Mutating a nanobody against a plant dynein light chain

The target was dynein light chain from flowering plants (Mesangiospermae): MVVEARKSVSHVETNLASVVAFLQVKVMVADMPGFMQVHAFRCARRTYDSLEKFSSKHMAYNMKKEFDKVYGPAWHCIVGSNFGSFVTHATGCFLYFSMEKLYILLFKTKVQKATD

The starting nanobody, numbered sequentially along the chain, was: EVQLQASGGGFVQPGGSLRLSCAASGYTVSGYTMGWFRQAPGKEREFVSAIYGRRSSSTYYADSVKGRFTISRDNSKNTVYLQMNSLRAEDTATYYCAPIRPTLYSPYPFTVDYWGQGTQVTVSS

The predicted pose of the binder on its target:
């Protein structure tokens, strides 16, 4: 059993540029606060590295579920190597980035709210 | 049981080269992002290099070693390597390998859950 310890490697303050470089991410389009972008990149890297068999559907599911959990529904995620897309999204809730030759589209829509 | 064995250290003159090996038992190195780290006497342990998980050979290097060190992985031998060229006195340290994971909620960019034994590298004329 690996001994679990909360030990970070080298004390580098988390910021968007450092995370992008370390996680090997390339941002194409972002309308999203920096802390949410960092969260998405970490989730993508962790999911990708932990999969025994590659599954873009499983990655998309995991990212959507994490964002629904933390930021509330309704998030949508598309993962693939080649796709076209047009979407409508809530302000501040859109991210399109690549990692490991995959393109990841993550965005939120408002669901069935009459008062917004 | 998981074991990480870093080896290949030794004494070398400035400008010389060494190749470190990290053999794992009890898990598959290709299933993790693997990193090399070092600690000089009286200093904090610092990041050196990483090679990313299963489907990629993407690599990342600390600025202090970029262009001189090369991390690699041989999945058939379940081993990660660090080729160290153009060694300098400041590279003197105990070198460790470890699996790393990105953090989701921490201020730090990643977490190391387990440290194996290190191997000593001494660069001296």
């Amino acid at each position: 059993m690996v001994v679990e310890a909360r030990k970070s490697v080298s004390h580098v303050e988390t910021n968007l540029a450092s995370v992008v470089a370390f996680l090997q991410v390339k941002v194409m389009v972002a309308d999203m606060p920096g802390f949410m972008q960092v969260h998405a990149f970490r989730c993508a890297r962790r999911t990708y590295d932990s999969l025994e068999k590659f599954s873009s559907k499983h990655m998309a599911y995991n990212m959507k579920k994490e964002f629904d959990k933390v930021y509330g529904p309704a998030w949508h995620c598309i993962v693939g190597s080649n796709f076209g897309s047009f979407v409508t999204h809530a302000t501040g809730c859109f991210l399109y980035f690549s990692m490991e030759k995959l393109y990841i589209l993550l965005f939120k829509t408002k669901v069935q709210k009459a008062t917004d | 049981e998981v074991q990480l064995q870093a080896s290949g250290g030794g004494f070398v003159q400035p400008g010389g080269s060494l190749r470190l090996s990290c053999a794992a038992s009890g898990y598959t190195v290709s299933g993790y992002t693997m990193g090399w780290f070092r600690q000089a006497p009286g200093k904090e342990r610092e990041f050196v290099s990483a090679i990313y998980g299963r489907r990629s050979s993407s690599t990342y290097y600390a600025d202090s070693v970029k262009g001189r060190f090369t991390i690699s992985r041989d999945n058939s031998k379940n081993t990660v390597y660090l080729q160290m060229n153009s060694l300098r006195a400041e590279d003197t340290a105990t070198y460790y390998c470890a699996p790393i994971r990105p953090t989701l909620y921490s201020p730090y960019p990643f977490t190391v859950d387990y440290w194996g034994q290190g191997t000593q590298v001494t660069v001296s004329s």

Every structure and binding outcome here came from computation, with no experimental measurement behind it.

The first variant had leucine in place of Arg54, a CDR2 residue that hydrogen-bonded to the backbone of target Leu51 and lay against Glu52. Predicted affinity was lower, so the starting design remained the parent sequence. The variant could not be placed reliably on the target. Leucine's side chain cannot donate that hydrogen bond, which may explain the loss.

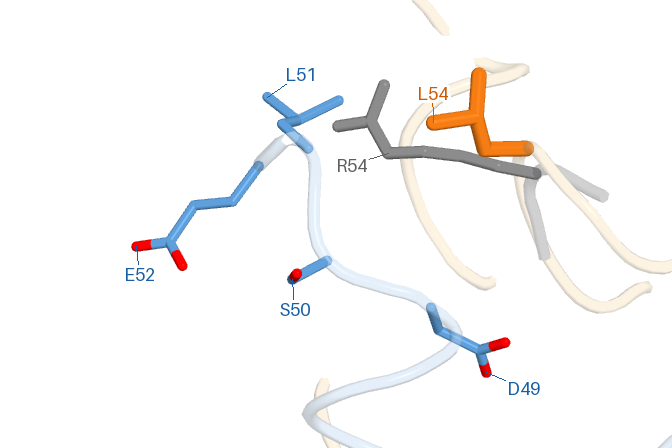
Leucine (orange) in place of Arg54 (gray), with target Asp49, Ser50, Leu51 and Glu52 in blue. Only one of the repeated predictions is pictured each time, with dashes for its possible hydrogen bonds; only those that persist from model to model count as bonds in the text.

Next came leucine in place of Pro107 in CDR3, where the proline only grazed target Glu13, Thr14 and Arg42. The calculation disfavored the mutation and gave no dependable complex. Such faint contacts explain little, though proline's rigid ring may have helped shape the loop.

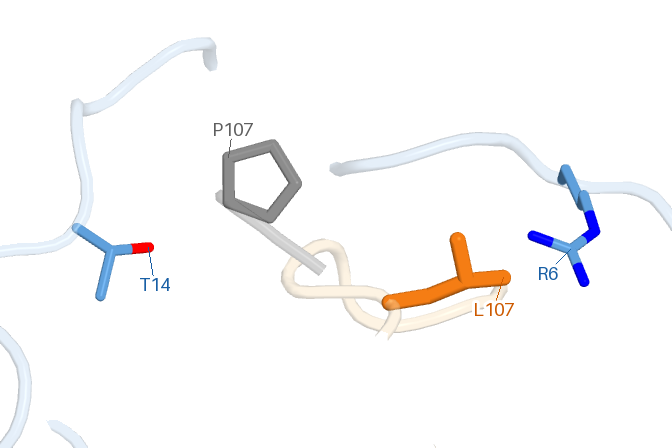
Leucine in place of Pro107, overlaid on the parent's pose, with target Arg6 and Thr14.

One variant combined aspartate in place of Tyr52 in CDR2 with tyrosine in place of Val112 in CDR3. Tyr52 had hydrogen-bonded to the backbone of target Phe22 and rested against Gln24 and Arg45, while Val112 skimmed target Ala5, Lys7 and Val9. The pair lowered predicted affinity, and the binding mode was uncertain. Aspartate is probably too short to reproduce the tyrosine's contacts, but either mutation could have been responsible.

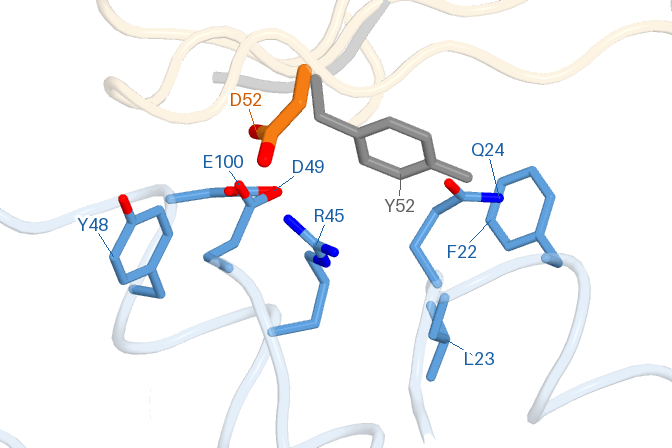
Aspartate in place of Tyr52, overlaid on the parent's pose, with target residues including Phe22, Gln24 and Arg45.

Tyrosine in place of Val112 was then tried alone, at the same loose contact with target Ala5, Lys7 and Val9. It too was disfavored by the calculation, with no clear placement on the target. A large ring may fit poorly there. Since this mutation was harmful by itself, the cost of losing Tyr52 remained unknown.

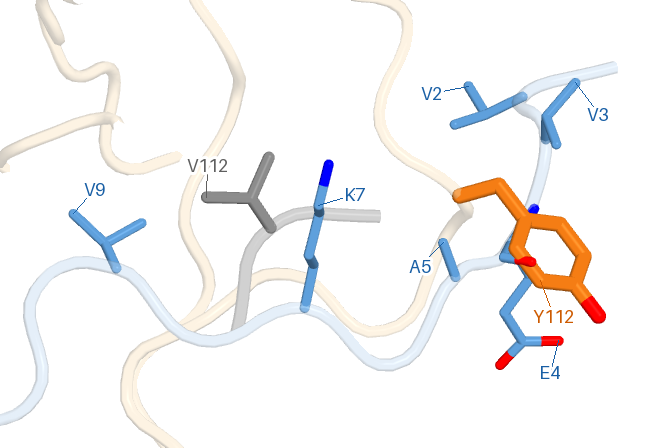
Tyrosine in place of Val112, overlaid on the parent's pose, with target residues including Ala5, Lys7 and Val9.

Another variant put phenylalanine in place of Arg55 in CDR2 and glutamate in place of Thr111 in CDR3. Arg55 had hydrogen-bonded to the backbones of target Tyr48 and Leu51 and lain against both and Phe54; Thr111 only brushed target Ala5. Predicted affinity was higher, and this became the parent sequence. Phe55 nestled among target Tyr48, Leu51, Lys53 and Phe54, with its backbone hydrogen-bonded to Tyr48, while Glu111 had no consistent partner. An aromatic ring plausibly suits that largely hydrophobic patch, although the gain cannot be assigned to either mutation alone.

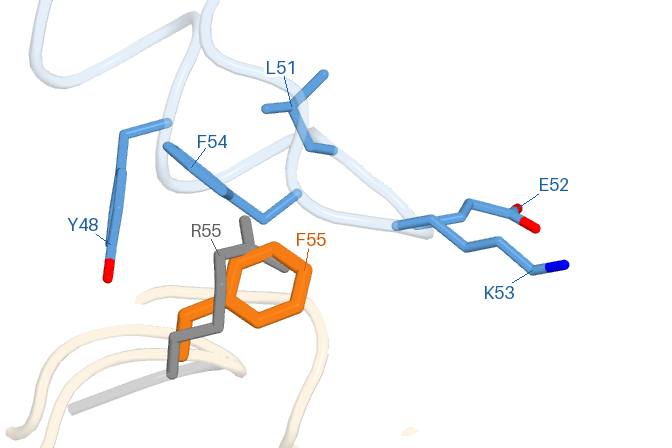
Phenylalanine in place of Arg55, with target Tyr48, Leu51, Glu52, Lys53 and Phe54.

Glutamine in place of Phe55 followed, replacing the ring that lay against target Tyr48, Leu51, Lys53 and Phe54. The calculation disfavored it, and phenylalanine stayed. Gln55 kept only a faint contact with Tyr48, suggesting that in this parent sequence nothing made up for the lost packing.

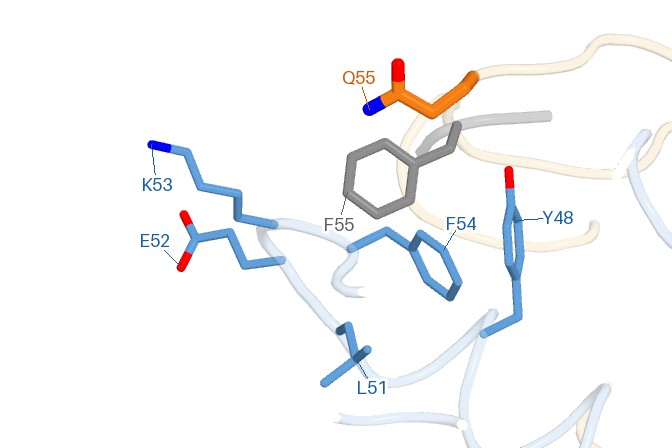
Glutamine in place of Phe55, with target Tyr48, Leu51, Glu52, Lys53 and Phe54.

Tyrosine in place of Gly31 in CDR1 was paired with glutamine in place of Thr103 in CDR3. In the parent sequence, Gly31 made marginal contact with target Asp49, as did Thr103 with target Arg42. Predicted affinity was far lower, and no trustworthy complex emerged. Both mutations added bulk close to the target, so crowding is possible, but their effects were not separated.

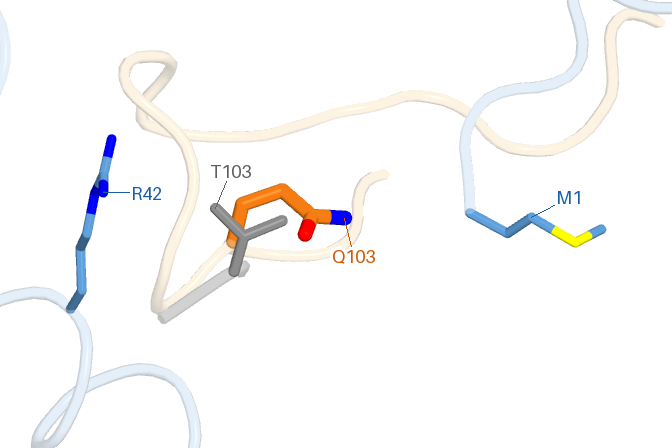
Glutamine in place of Thr103, with target Met1 and Arg42.

The next mutation was aspartate in place of Tyr105, a CDR3 residue that hydrogen-bonded to target Glu66. This variant was disfavored by the calculation. Its position on the target was unresolved, but exchanging a hydrogen-bond donor for a short acidic side chain probably removed the bond and brought like charges together.

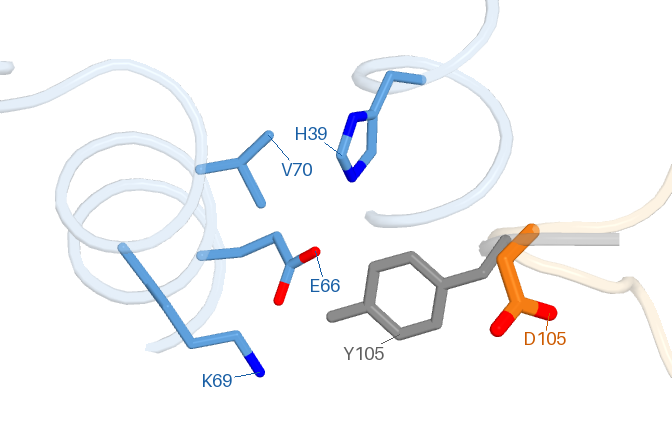
Aspartate in place of Tyr105, with target His39, Glu66, Lys69 and Val70.

Further along CDR3, glutamate went in place of Pro109, which lightly touched target Thr14 and Arg42. The result was a much lower predicted affinity, without a reliable binding mode. A nearby arginine was evidently not enough to make an acid welcome, perhaps because the charge would have been partly shut away from water.

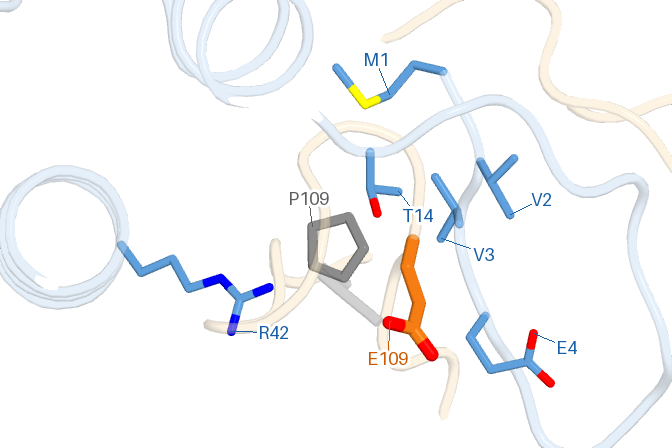
Glutamate in place of Pro109, overlaid on the parent's pose, with target residues including Glu4, Thr14 and Arg42.

Leucine in place of Pro109 altered the same light contact with target Thr14 and Arg42. The calculation favored it, and it joined the parent sequence. Leu109 packed against target Val12, Thr14, Val19, Phe22 and Arg42, while the nanobody's Thr103 gained backbone and side-chain hydrogen bonds to Arg42. Leucine appeared to fill a mostly hydrophobic space that proline hardly reached, which would also account for the glutamate result.

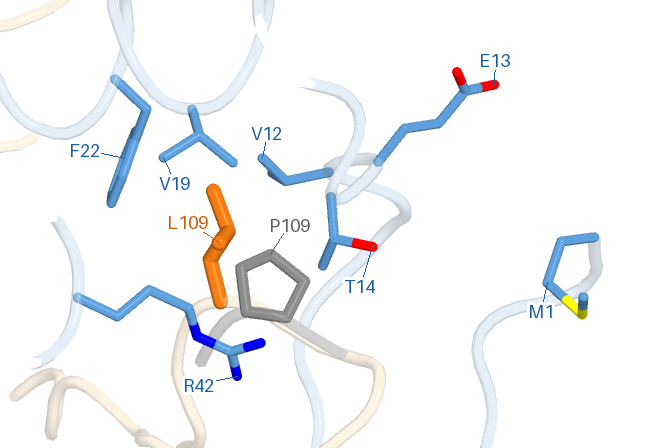
Leucine in place of Pro109, with target residues including Val12, Thr14, Val19, Phe22 and Arg42.

Back in CDR2, a variant carried tyrosine in place of Arg54. By then the arginine hydrogen-bonded to the backbones of target Asp49 and Leu51 and leaned on Leu51. Predicted affinity fell sharply, and the complex could not be modelled with confidence. With both leucine and tyrosine disfavored, the position seemed to prefer arginine's flexible reach and its ability to donate hydrogen bonds to backbone carbonyls.

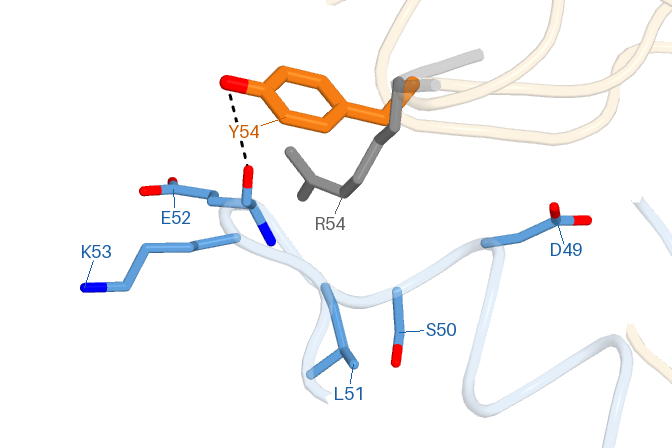
Tyrosine in place of Arg54, with target Asp49 through Lys53.

Asparagine in place of Ser106 changed a CDR3 residue whose backbone hydrogen-bonded to target Arg42. The calculation strongly disfavored it and settled on no clear pose. The contact alone does not explain this, because asparagine has the same backbone atoms. Its larger side chain may have disturbed the turn that presented them.

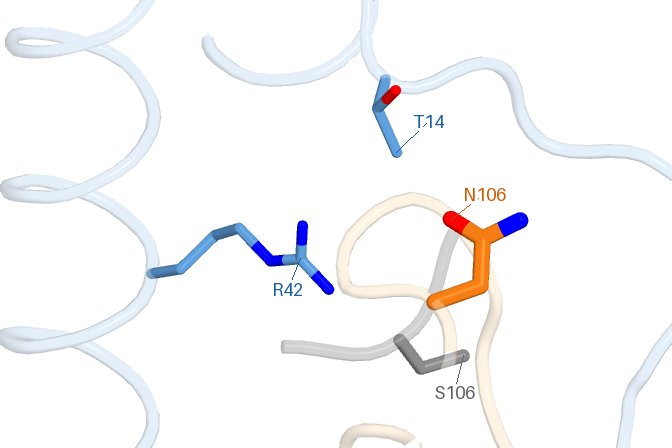
Asparagine in place of Ser106, overlaid on the parent's pose, with target Thr14 and Arg42.

Two CDR3 neighbors then changed together, with glycine in place of Leu104 and tryptophan in place of Tyr105. Leu104 had sat against target His39, Arg42, Cys43 and Glu66, and Tyr105 had hydrogen-bonded to Glu66. This variant had far lower predicted affinity and no dependable placement. Glycine would remove the packing and loosen the loop, while tryptophan lacks tyrosine's hydroxyl, so either could have contributed.

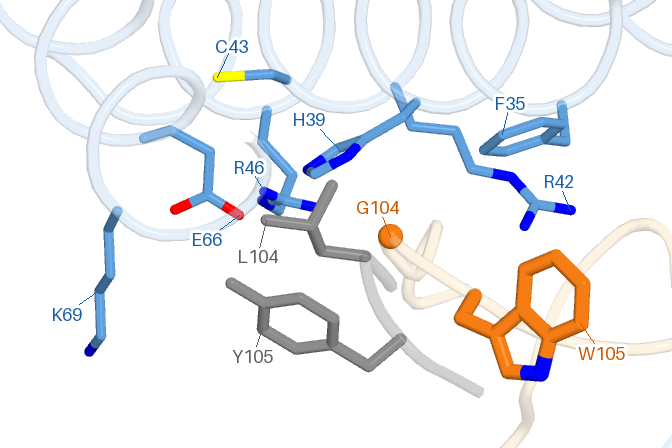
Glycine in place of Leu104 and tryptophan in place of Tyr105, with target residues including His39, Arg42, Cys43 and Glu66.

Phenylalanine in place of Pro102 changed a CDR3 residue that rested on Arg45 and Arg46 in a target helix. Predicted affinity was far higher, and the variant became the parent sequence. Phe102 kept both contacts and also reached target Phe22, Leu23 and Asp49. The nanobody shifted its pose: its Leu104 gained a backbone hydrogen bond to target Arg42, its framework Trp115 met target Glu4, and its Leu109 lost contact with target Thr14. The ring probably helped by bridging the arginines and the hydrophobic residues beyond proline's reach, though the shift may also have mattered.

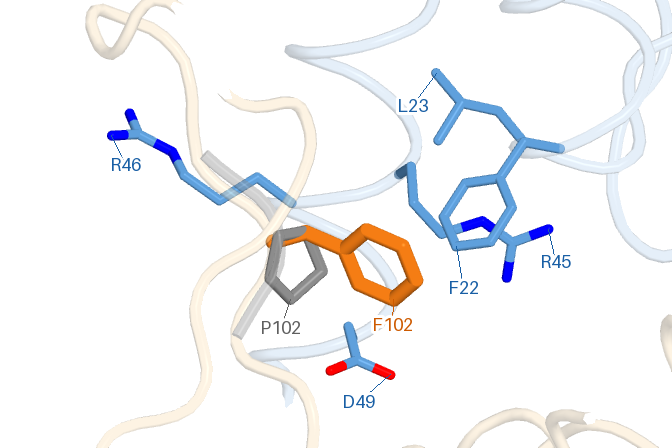
Phenylalanine in place of Pro102, with target Phe22, Leu23, Arg45, Arg46 and Asp49.

Serine in place of Phe55 revisited the CDR2 ring, which still contacted target Tyr48, Leu51, Lys53 and Phe54. Predicted affinity was about the same, and the parent sequence was kept. Ser55 made no lasting contact, and the nanobody lost both the hydrogen bond from its Ser58 to target Glu100 and the packing of its Trp115 on target Glu4. Its Arg54, however, now lay against target Tyr48 and hydrogen-bonded to that backbone. This may have compensated, making the ring dispensable here despite the earlier glutamine result.

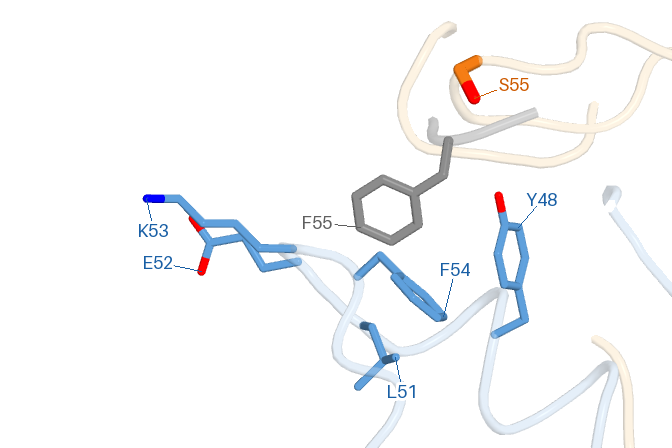
Serine in place of Phe55, with target Tyr48, Leu51, Glu52, Lys53 and Phe54.

Tryptophan in place of Asp113 altered a CDR3 residue that only grazed target Glu4 and Ala5. The calculation showed no real preference, so the mutation was not carried forward. Trp113 merely brushed target Glu4, Ala5 and Arg6, and the nanobody's Phe110 lost its contact with target Val9. The large ring apparently found nothing to fill at this edge of the interface.

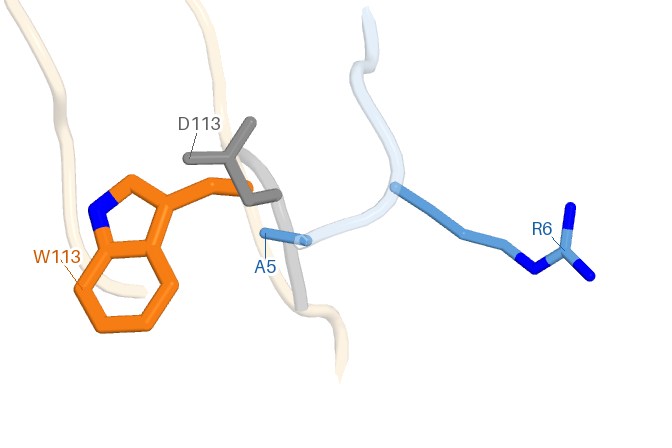
Tryptophan in place of Asp113, with target Ala5 and Arg6.

The best design overall had phenylalanine in place of both Arg55 and Pro102, leucine in place of Pro109 and glutamate in place of Thr111. Its predicted affinity was far higher than the starting nanobody's, and its interface was modelled with confidence. In that complex, Glu111 formed a salt bridge with target Arg6.

Its sequence was: EVQLQASGGGFVQPGGSLRLSCAASGYTVSGYTMGWFRQAPGKEREFVSAIYGRFSSSTYYADSVKGRFTISRDNSKNTVYLQMNSLRAEDTATYYCAPIRFTLYSPYLFEVDYWGQGTQVTVSS

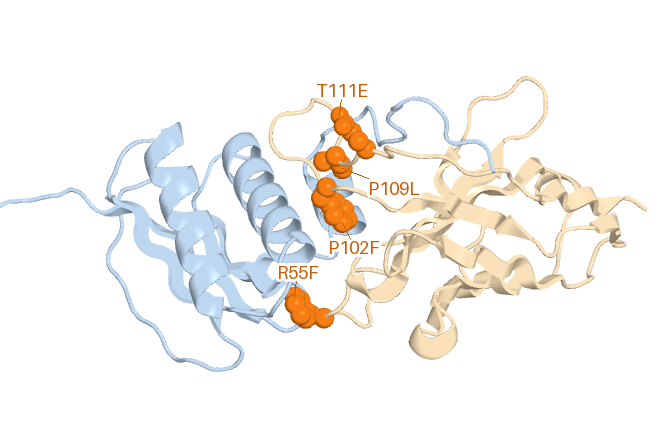
The whole final complex, with the target pale blue, the nanobody pale orange and the mutated side chains as orange spheres.

Against this target, the predictions favored hydrophobic side chains that reached the surface around target Phe22: an aromatic ring at nanobody position 102 and leucine at 109, joining Phe47, Tyr60 and Phe110. They also favored keeping nanobody residues 103 to 108, which held target Arg42 mainly through backbone hydrogen bonds, with Leu104 supplying packing and Tyr105 bonding to target Glu66 and Lys69. In CDR2, the favored design retained Tyr52 and Arg54, with serines bonding to target Glu100. Phenylalanine suited position 55, although serine did about as well in the final background.

The calculation disfavored acids at nanobody positions 105 and 109, leucine or tyrosine at 54, glutamine at 55, and the larger residues tried at 106, 107 and 112. Added bulk raised predicted affinity where it met hydrophobic target surface, and brought no gain at the periphery.